# Fitting a minibinder to a helical surface of mixed chemistry

This site asks a binder to cover oily side chains while accommodating the charged ones beside them. Burying nonpolar surface is generally favorable, but taking water away from a charge is costly unless a partner replaces it. The target is a homeodomain phBC6A51-type domain-containing protein from Anaerolineae, possibly a single domain of it, and the binder is a helical protein of 83 residues.

Target sequence: MSKQENTENGITAKQSKAISALLTSRTIGEAATSAGVAERTLYTWLKRADFRGALREAQNELLDTTTRRLANGQTAALDTMEKLIQSARHESTRLTACVQWVNLFLRFNEVKNIEERLTELERQVQNGGK

Starting binder: MSIYDMLRERRQGFYELIRSSLSPDEQAEIEAMLAETDAAGAVVLANRDADPERRAALMASYHDISSALMHRIRDIVERKLNS

Computed backbone of the complex, before any changes:
Amino acid sequence: MSKQENTENGITAKQSKAISALLTSRTIGEAATSAGVAERTLYTWLKRADFRGALREAQNELLDTTTRRLANGQTAALDTMEKLIQSARHESTRLTACVQWVNLFLRFNEVKNIEERLTELERQVQNGGK
Amino acid sequence: MSIYDMLRERRQGFYELIRSSLSPDEQAEIEAMLAETDAAGAVVLANRDADPERRAALMASYHDISSALMHRIRDIVERKLNS
């Protein structure tokens, strides 16, 4: 069931749901399934400038939120490891905390890939339209 | 502040915590890799408006360089832990 036409910037509620799915899915097919639309419909929307503009705006907001979380040190595990590195009594405890810090930091690299995913989706649409 | 700048600050703070546990040769190696990683991030930022394929290549290069730095630190620390 589609939502009432409650649009901002010409985007329907269904299209807004699809934008959210695109930001959280690995493929266009997964996004289409999550948003409850046909994959072909999603490809059609990705060719429209208004839809791409809304997607880019949502991406920028997501990147800004993620950046603020990292800046504020929201990851208690990294902070805890740094405390152990600085002040733990035993050298083996400090070294183990260093290893765990690296493992945790590598996991945060996954967040930076959102822009890469949207860039790849835009490329797929343009190539498909040629 | 960009995510690349925030990650740089976090990497630098971590290095300052571990530097005294590294030999001079290890310090020189990691400091060179830190500089390389910082430079790669600056290149990504300087090319925000480049075409998508160029941006993706620069971001992949940054990711590879950043990951190599982190894996090298972990290797060094794990050897010290196991000796």

All structures and changes in binding described here come from computation, and none from measurement. Each trial alters the template, meaning the best design so far. Mutated residues always belong to the binder, and the partners they touch belong to the target.

## Trial 1

What follows from p.Phe14Ile with p.His63Glu? Phe14, in binder helix 1, rests against target Ile85, Cys98, Trp101 and Val102. His63, in helix 3, touches Asn109 and hydrogen-bonds to Lys112.

Prediction: Computed affinity falls, and the template stays. The binder shifts, with Ile14 keeping only Cys98 and Trp101. Glu63 forms a salt bridge with Lys112 but lies near the like-charged Glu116. Both lost packing and repulsion may contribute.

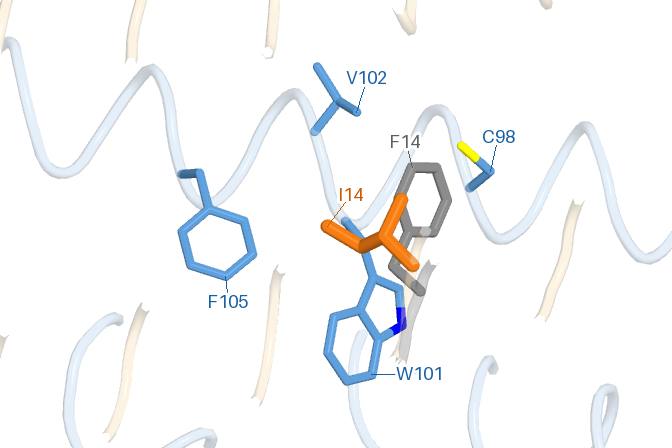
Mutation p.Phe14Ile near target Cys98, Trp101, Val102 and Phe105 (blue), with the old side chain gray, the new one orange and the old binder overlaid on the new pose. Each close-up shows one of several predicted models, with close polar atoms joined by dashes; the description keeps to bonds found in a majority of the models.

## Trial 2

Leu17, in helix 1, lies against target Glu82 and Gln86, while Met70, in helix 3, covers Trp101, Val102, Phe105 and Leu106. How do p.Leu17Arg and p.Met70Thr fare together?

Prediction: The variant is expected to be a weaker binder. Arg17 gains a salt bridge to Glu82 and a backbone hydrogen bond to Arg94, but Thr70 reaches only Leu106. Lost nonpolar coverage may outweigh the new pairing.

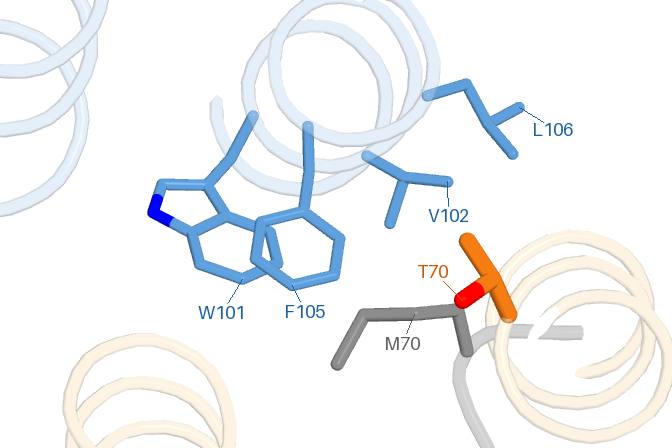
Mutation p.Met70Thr beside target Trp101, Val102, Phe105 and Leu106.

## Trial 3

What about p.Leu17Phe with p.Leu81Ser? Leu17 touches target Glu82 and Gln86, and Leu81, at the end of helix 3, meets Ser92 and Leu95.

Prediction: Binding is less likely, by the model. Phe17 adds Ile85, but Ser81 keeps only Leu95, and binder Met70 and Val77 lose target Trp101 and Cys98, respectively. Helix 3 may be loosened, though either mutation could be responsible.

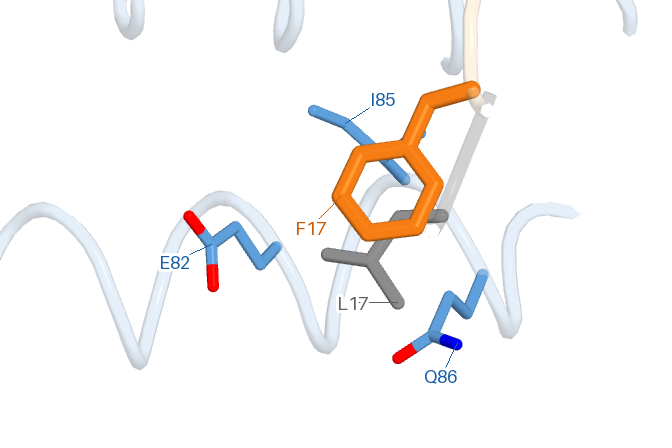
Mutation p.Leu17Phe with target Glu82, Ile85 and Gln86.

## Trial 4

Phe14 spans target Ile85, Cys98, Trp101 and Val102. What does p.Phe14Leu do?

Prediction: Modelled affinity falls. Leu14 holds only Cys98 and Trp101, the binder moves, and its Arg10 loses salt bridges to target Asp79 and Glu82. Leucine is nonpolar too, but apparently lacks the reach of the flat ring.

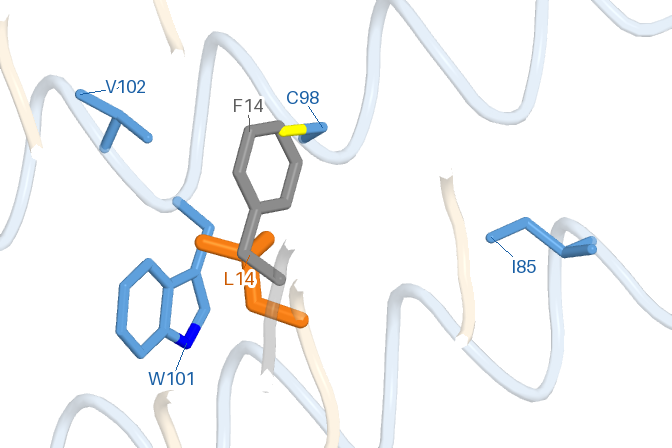
Mutation p.Phe14Leu among target Ile85, Cys98, Trp101 and Val102.

## Trial 5

In helix 1, Arg10 pairs with target Asp79 and Glu82 and leans on Leu78 and Phe105. Binder Arg11 also touches Phe105. What comes of p.Arg10Met plus p.Arg11Lys?

Prediction: A much weaker binder is expected. No reliable pose emerges, so the new contacts are unknown. Methionine cannot form salt bridges, a plausible cause, although the lysine's share is not isolated.

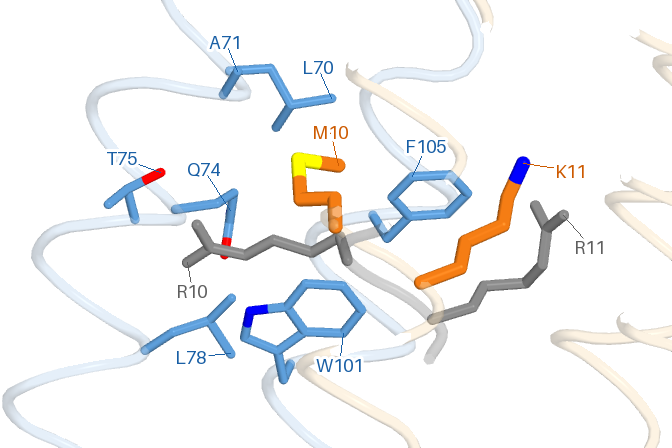
Mutations p.Arg10Met and p.Arg11Lys, with target residues including Leu78, Trp101 and Phe105.

## Trial 6

How does the template respond to p.Phe14Arg and p.Met59Ala? Phe14 sits in the nonpolar patch around target Trp101, whereas Met59, in helix 3, only grazes Lys112, Glu115 and Glu116.

Prediction: By the model, this design is far less likely to bind, and its placement is uncertain. Forcing a charge into an oily patch is the likelier problem, but the alanine may contribute.

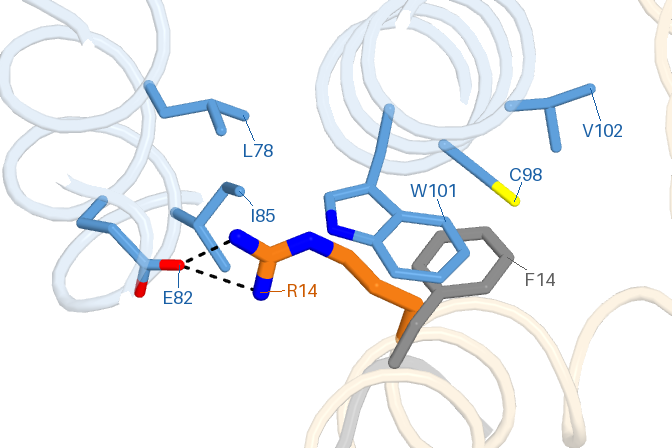
Mutation p.Phe14Arg, with target residues including Ile85, Cys98, Trp101 and Val102.

## Trial 7

What happens when p.Phe14Ile alone replaces the ring lying against target Ile85, Cys98, Trp101 and Val102?

Prediction: The expected result is weaker binding. Ile14 loses Ile85 and Val102, and binder Arg10 and Arg11 leave target Phe105. Binder Ile18 picks up target Leu95 and Cys98, seemingly too little to compensate. Isoleucine is thus unfavorable even without Glu63.

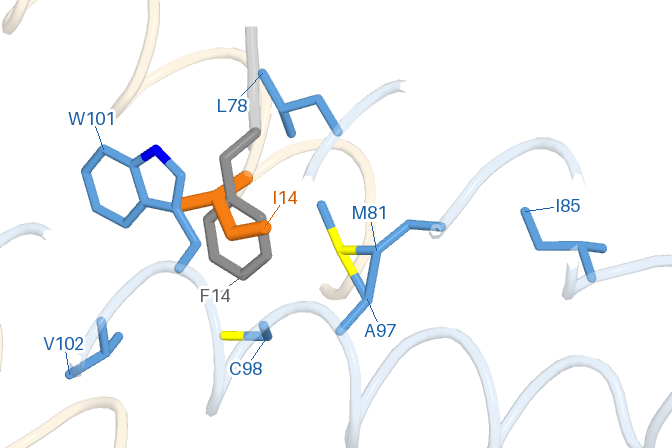
Mutation p.Phe14Ile amid target residues including Met81, Ile85, Cys98, Trp101 and Val102.

## Trial 8

Pairing p.Phe14Ile with p.Met70Phe moves a ring from helix 1 to helix 3. Both original residues touch target Trp101 and Val102. What is the effect?

Prediction: Computed affinity falls steeply, and no dependable pose is found. The drop exceeds that for Ile14 alone, suggesting that a rigid ring at position 70 fits less well than flexible methionine, at least in this combination.

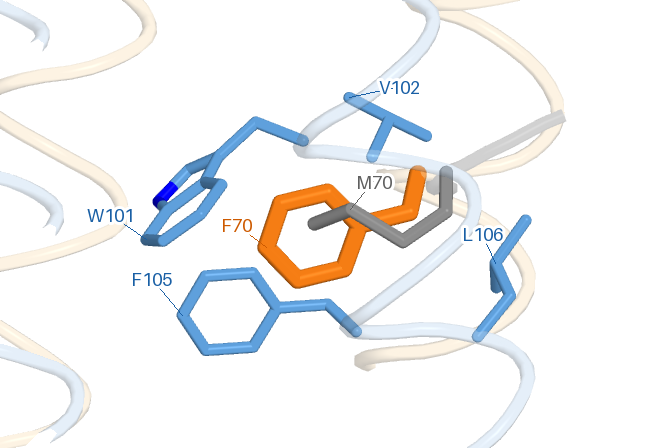
Mutation p.Met70Phe with target Trp101, Val102, Phe105 and Leu106.

## Trial 9

How does a larger ring, p.Phe14Trp, suit the space that Phe14 occupies between target Ile85, Cys98, Trp101 and Val102?

Prediction: The model finds binding less likely. Trp14 keeps Cys98 and Trp101 and adds Ala97, but gives up Ile85 and Val102. With both smaller and larger residues losing ground, shape appears to matter more than bulk.

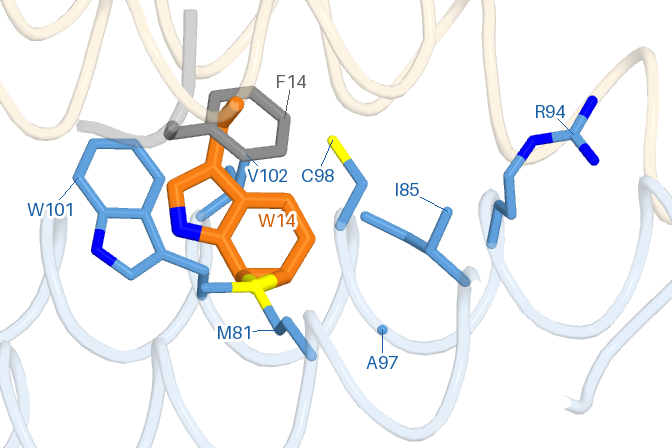
Mutation p.Phe14Trp amid target residues including Ile85, Ala97, Cys98 and Trp101.

## Trial 10

Arg74, in helix 3, lies across target Val99 and Val102 and hydrogen-bonds to Asn103. Where does p.Arg74Leu lead?

Prediction: Modelled affinity is about unchanged, so the starting design remains the template. Leu74 touches the same valines without the hydrogen bond. Arginine's nonpolar stem may be its main contribution, or new hydrogen bonds from binder Ser21 and the Leu17 backbone to target Arg94 may offset the loss.

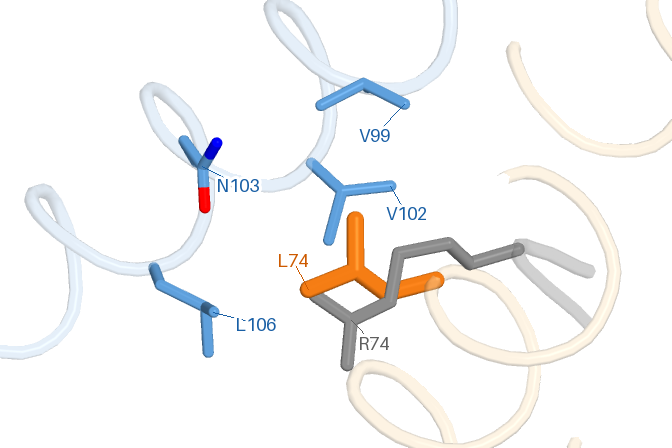
Mutation p.Arg74Leu beside target Val99, Val102, Asn103 and Leu106.

## Trial 11

Met59 makes only glancing contact with target Lys112, Glu115 and Glu116. What does p.Met59Gln bring?

Prediction: Computed affinity rises, and this variant becomes the template. Gln59 settles against Glu116 and Thr119, hydrogen-bonding to the latter, while binder Tyr4 gains a hydrogen bond to target Glu116. An amide probably suits this polar stretch better than methionine does.

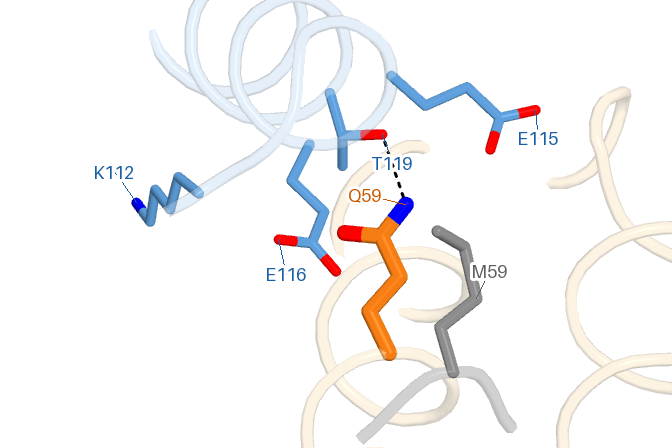
Mutation p.Met59Gln near target Lys112, Glu115, Glu116 and Thr119.

## Trial 12

With Gln59 in place, Phe14 still meets target Ile85, Cys98, Trp101 and Val102. How does p.Phe14Ile fare now?

Prediction: This is expected to be a far weaker binder than the template. Ile14 again keeps only Cys98 and Trp101, and the shifted binder loses the bond from its Tyr4 to target Glu116. The gain from Gln59 seems to rely on the ring holding the binder in position.

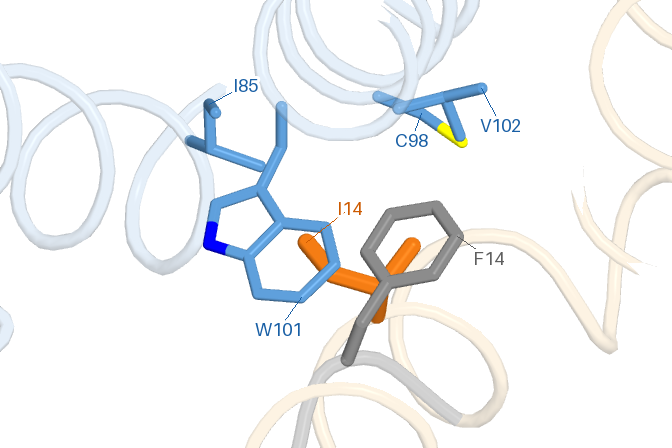
Mutation p.Phe14Ile with target Ile85, Cys98, Trp101 and Val102.

## Trial 13

What results from p.Met70Ile and p.Arg74Tyr? Met70 covers target Trp101, Val102, Phe105 and Leu106, and Arg74 touches Val99 and Val102 while bonding to Asn103.

Prediction: There is a large fall in modelled affinity. In a changed pose, Ile70 retains just Phe105 and Leu106, and Tyr74 keeps the valines but not the hydrogen bond. Like threonine, branched isoleucine may lack methionine's reach, though tyrosine's bulk could also matter.

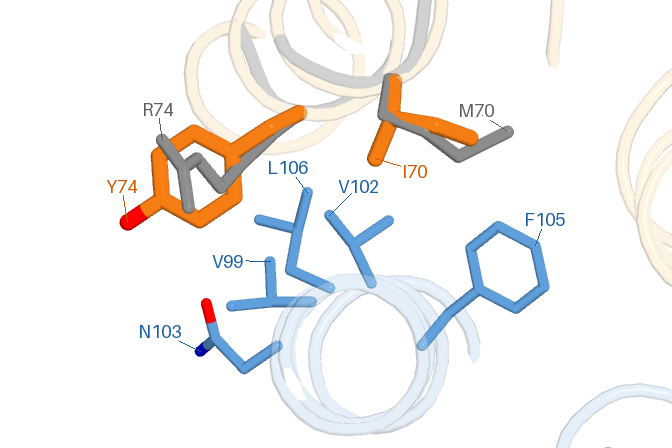
Mutations p.Met70Ile and p.Arg74Tyr near target Val99, Val102, Asn103, Phe105 and Leu106, with the old binder overlaid on the new pose.

## Trial 14

Phe14 occupies its usual patch, while Leu17 touches target Glu82 and Gln86 and makes a backbone hydrogen bond to Arg94. What do p.Phe14Ile and p.Leu17Ala do together?

Prediction: Binding becomes much less likely in the model. The binder slides, placing Ile14 against Glu82, Ile85 and Trp101, and Ala17 against Ile85 only. Losing the ring may be explanation enough, since Ile14 alone already costs this template heavily.

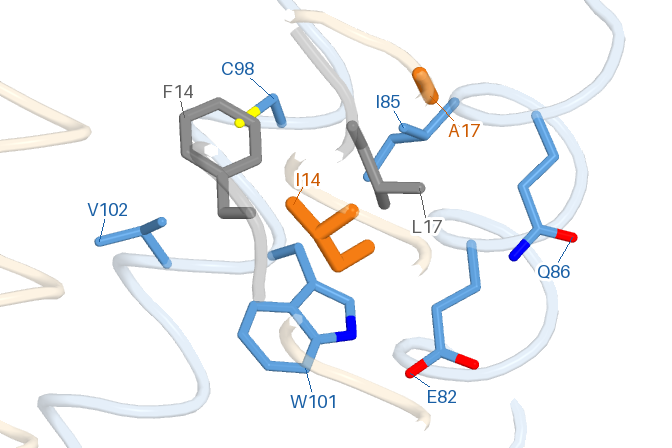
Mutations p.Phe14Ile and p.Leu17Ala with target Glu82, Ile85, Gln86, Cys98, Trp101 and Val102.

## Trial 15

Leu7, in helix 1, touches target Phe105. In this template, His63 contacts and hydrogen-bonds to Glu116 and Asn109, the latter at its backbone. What follows from p.Leu7Met with p.His63Tyr?

Prediction: A stronger binder is expected, and both mutations join Gln59 in the template. Met7 reaches Phe108 as well as Phe105. Tyr63 lies along Asn109, Lys112, Asn113 and Glu116, keeping a hydrogen bond to Glu116. Broader packing is the likely reason, but neither mutation can be credited alone.

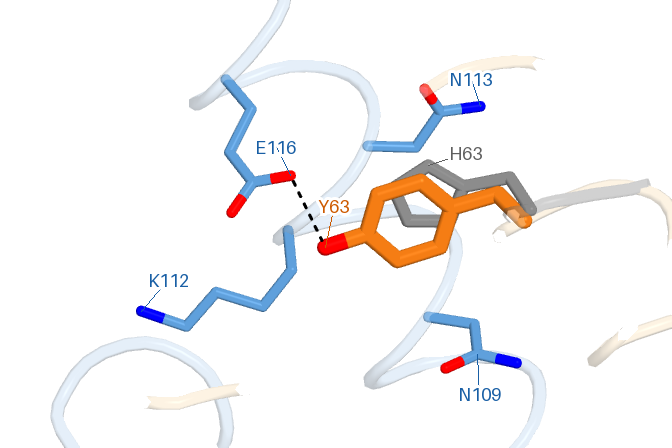
Mutation p.His63Tyr beside target Asn109, Lys112, Asn113 and Glu116, with the old binder overlaid on the new pose.

## Trial 16

Glu53, early in helix 3, rests against target Gln124. What is the effect of shortening it with p.Glu53Asp?

Prediction: Computed affinity holds roughly level, and the template keeps Glu53. Asp53 hydrogen-bonds to Gln124, while binder Pro52 loses target Arg123. This looks like an even trade at the edge of the interface.

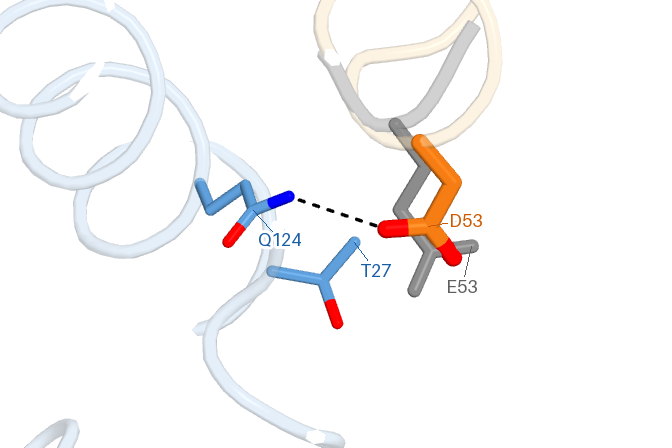
Mutation p.Glu53Asp with target Thr27 and Gln124.

## Trial 17

Leu17 now touches target Glu82, Ile85 and Gln86, and Tyr63 covers Asn109, Lys112, Asn113 and Glu116. How do p.Leu17Ala and p.Tyr63Glu fare?

Prediction: Modelled affinity falls sharply, leaving no trustworthy pose. Alanine offers little packing surface, and glutamate removes the ring while possibly repelling target Glu116. Either could contribute.

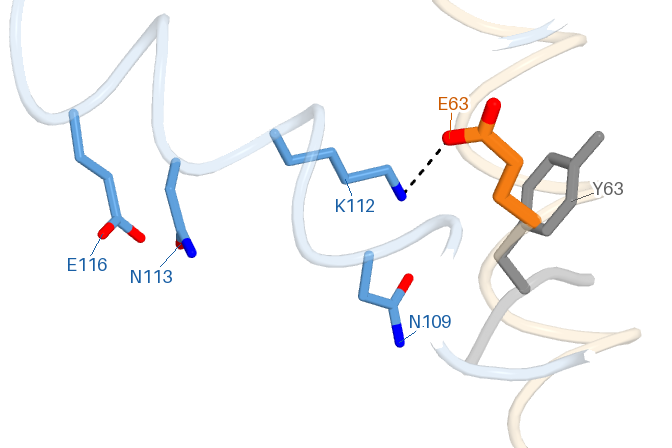
Mutation p.Tyr63Glu with target Asn109, Lys112, Asn113 and Glu116.

## Trial 18

What about p.Leu17Thr with p.Arg74Ser? Leu17 meets target Glu82, Ile85 and Gln86, and Arg74 meets Val99, Val102 and Asn103.

Prediction: The design is far less likely to bind, by the model, and cannot be placed with confidence. Small polar residues probably leave nonpolar surface uncovered, which fits the earlier tolerance of leucine at position 74. The separate effects remain unknown.

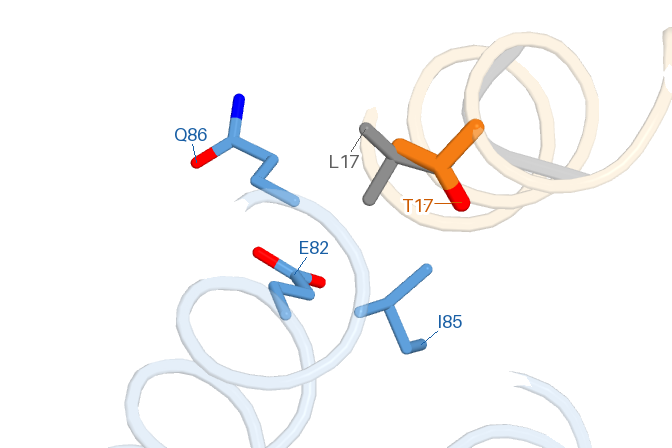
Mutation p.Leu17Thr near target Glu82, Ile85 and Gln86, with the variant overlaid on the earlier design's pose.

## Trial 19

Arg48 sits in a binder loop and has no lasting contact with the target. What does p.Arg48Tyr do?

Prediction: Expected binding is much the same, and the mutation is not kept. Tyr48 also has no steady partner, which probably explains the result. Binder Pro52 loses target Arg123 at no evident cost.

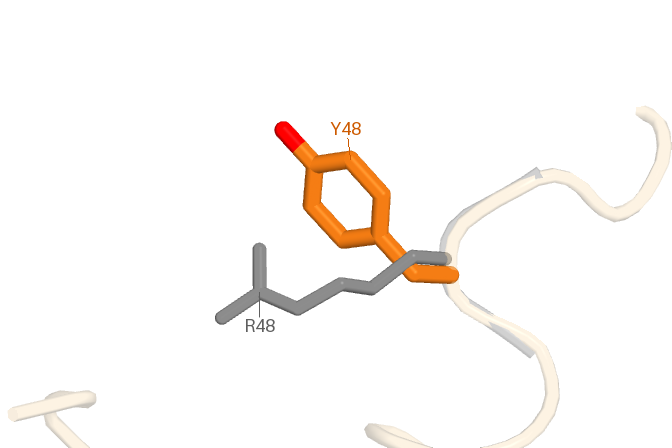
Mutation p.Arg48Tyr, with no target residue near enough to draw.

## The resulting design

The best design carries p.Leu7Met, p.Met59Gln and p.His63Tyr. It is predicted to be a much stronger binder than the starting design, with a confidently modelled interface.

Final binder: MSIYDMMRERRQGFYELIRSSLSPDEQAEIEAMLAETDAAGAVVLANRDADPERRAALQASYYDISSALMHRIRDIVERKLNS

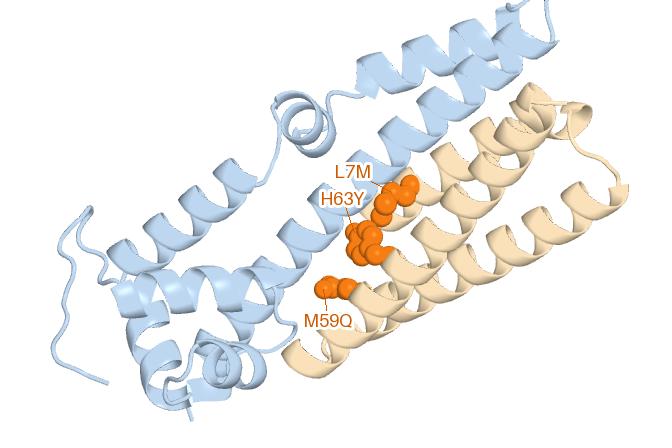
The whole final complex, with the target pale blue, the binder pale orange and side chains that differ from the start as orange spheres.

## What this target wants from a binder

At the nonpolar center, the predictions favor phenylalanine at binder position 14, where no substitute tried spans target Ile85, Cys98, Trp101 and Val102. They also favor keeping long, flexible Met70, nonpolar Leu17 and Leu81, and Arg10 opposite target Asp79 and Glu82, although these positions are tested only in paired mutations. Position 74 appears to need enough hydrocarbon to cover target Val99 and Val102, which arginine and leucine both supply.

Along the polar stretch around target Glu116, the predictions favor side chains that both pack and hydrogen-bond: glutamine at binder position 59 and tyrosine at 63, the latter together with Met7 reaching target Phe105 and Phe108. Binder positions 48 and 53 tolerate the changes tried.

The predictions argue against resizing or charging binder Phe14. With less certainty, they also disfavor removing the charge of Arg10, putting branched or ring-shaped residues at 70, placing an acid at 63 near target Glu116, and trading packing side chains for small polar ones.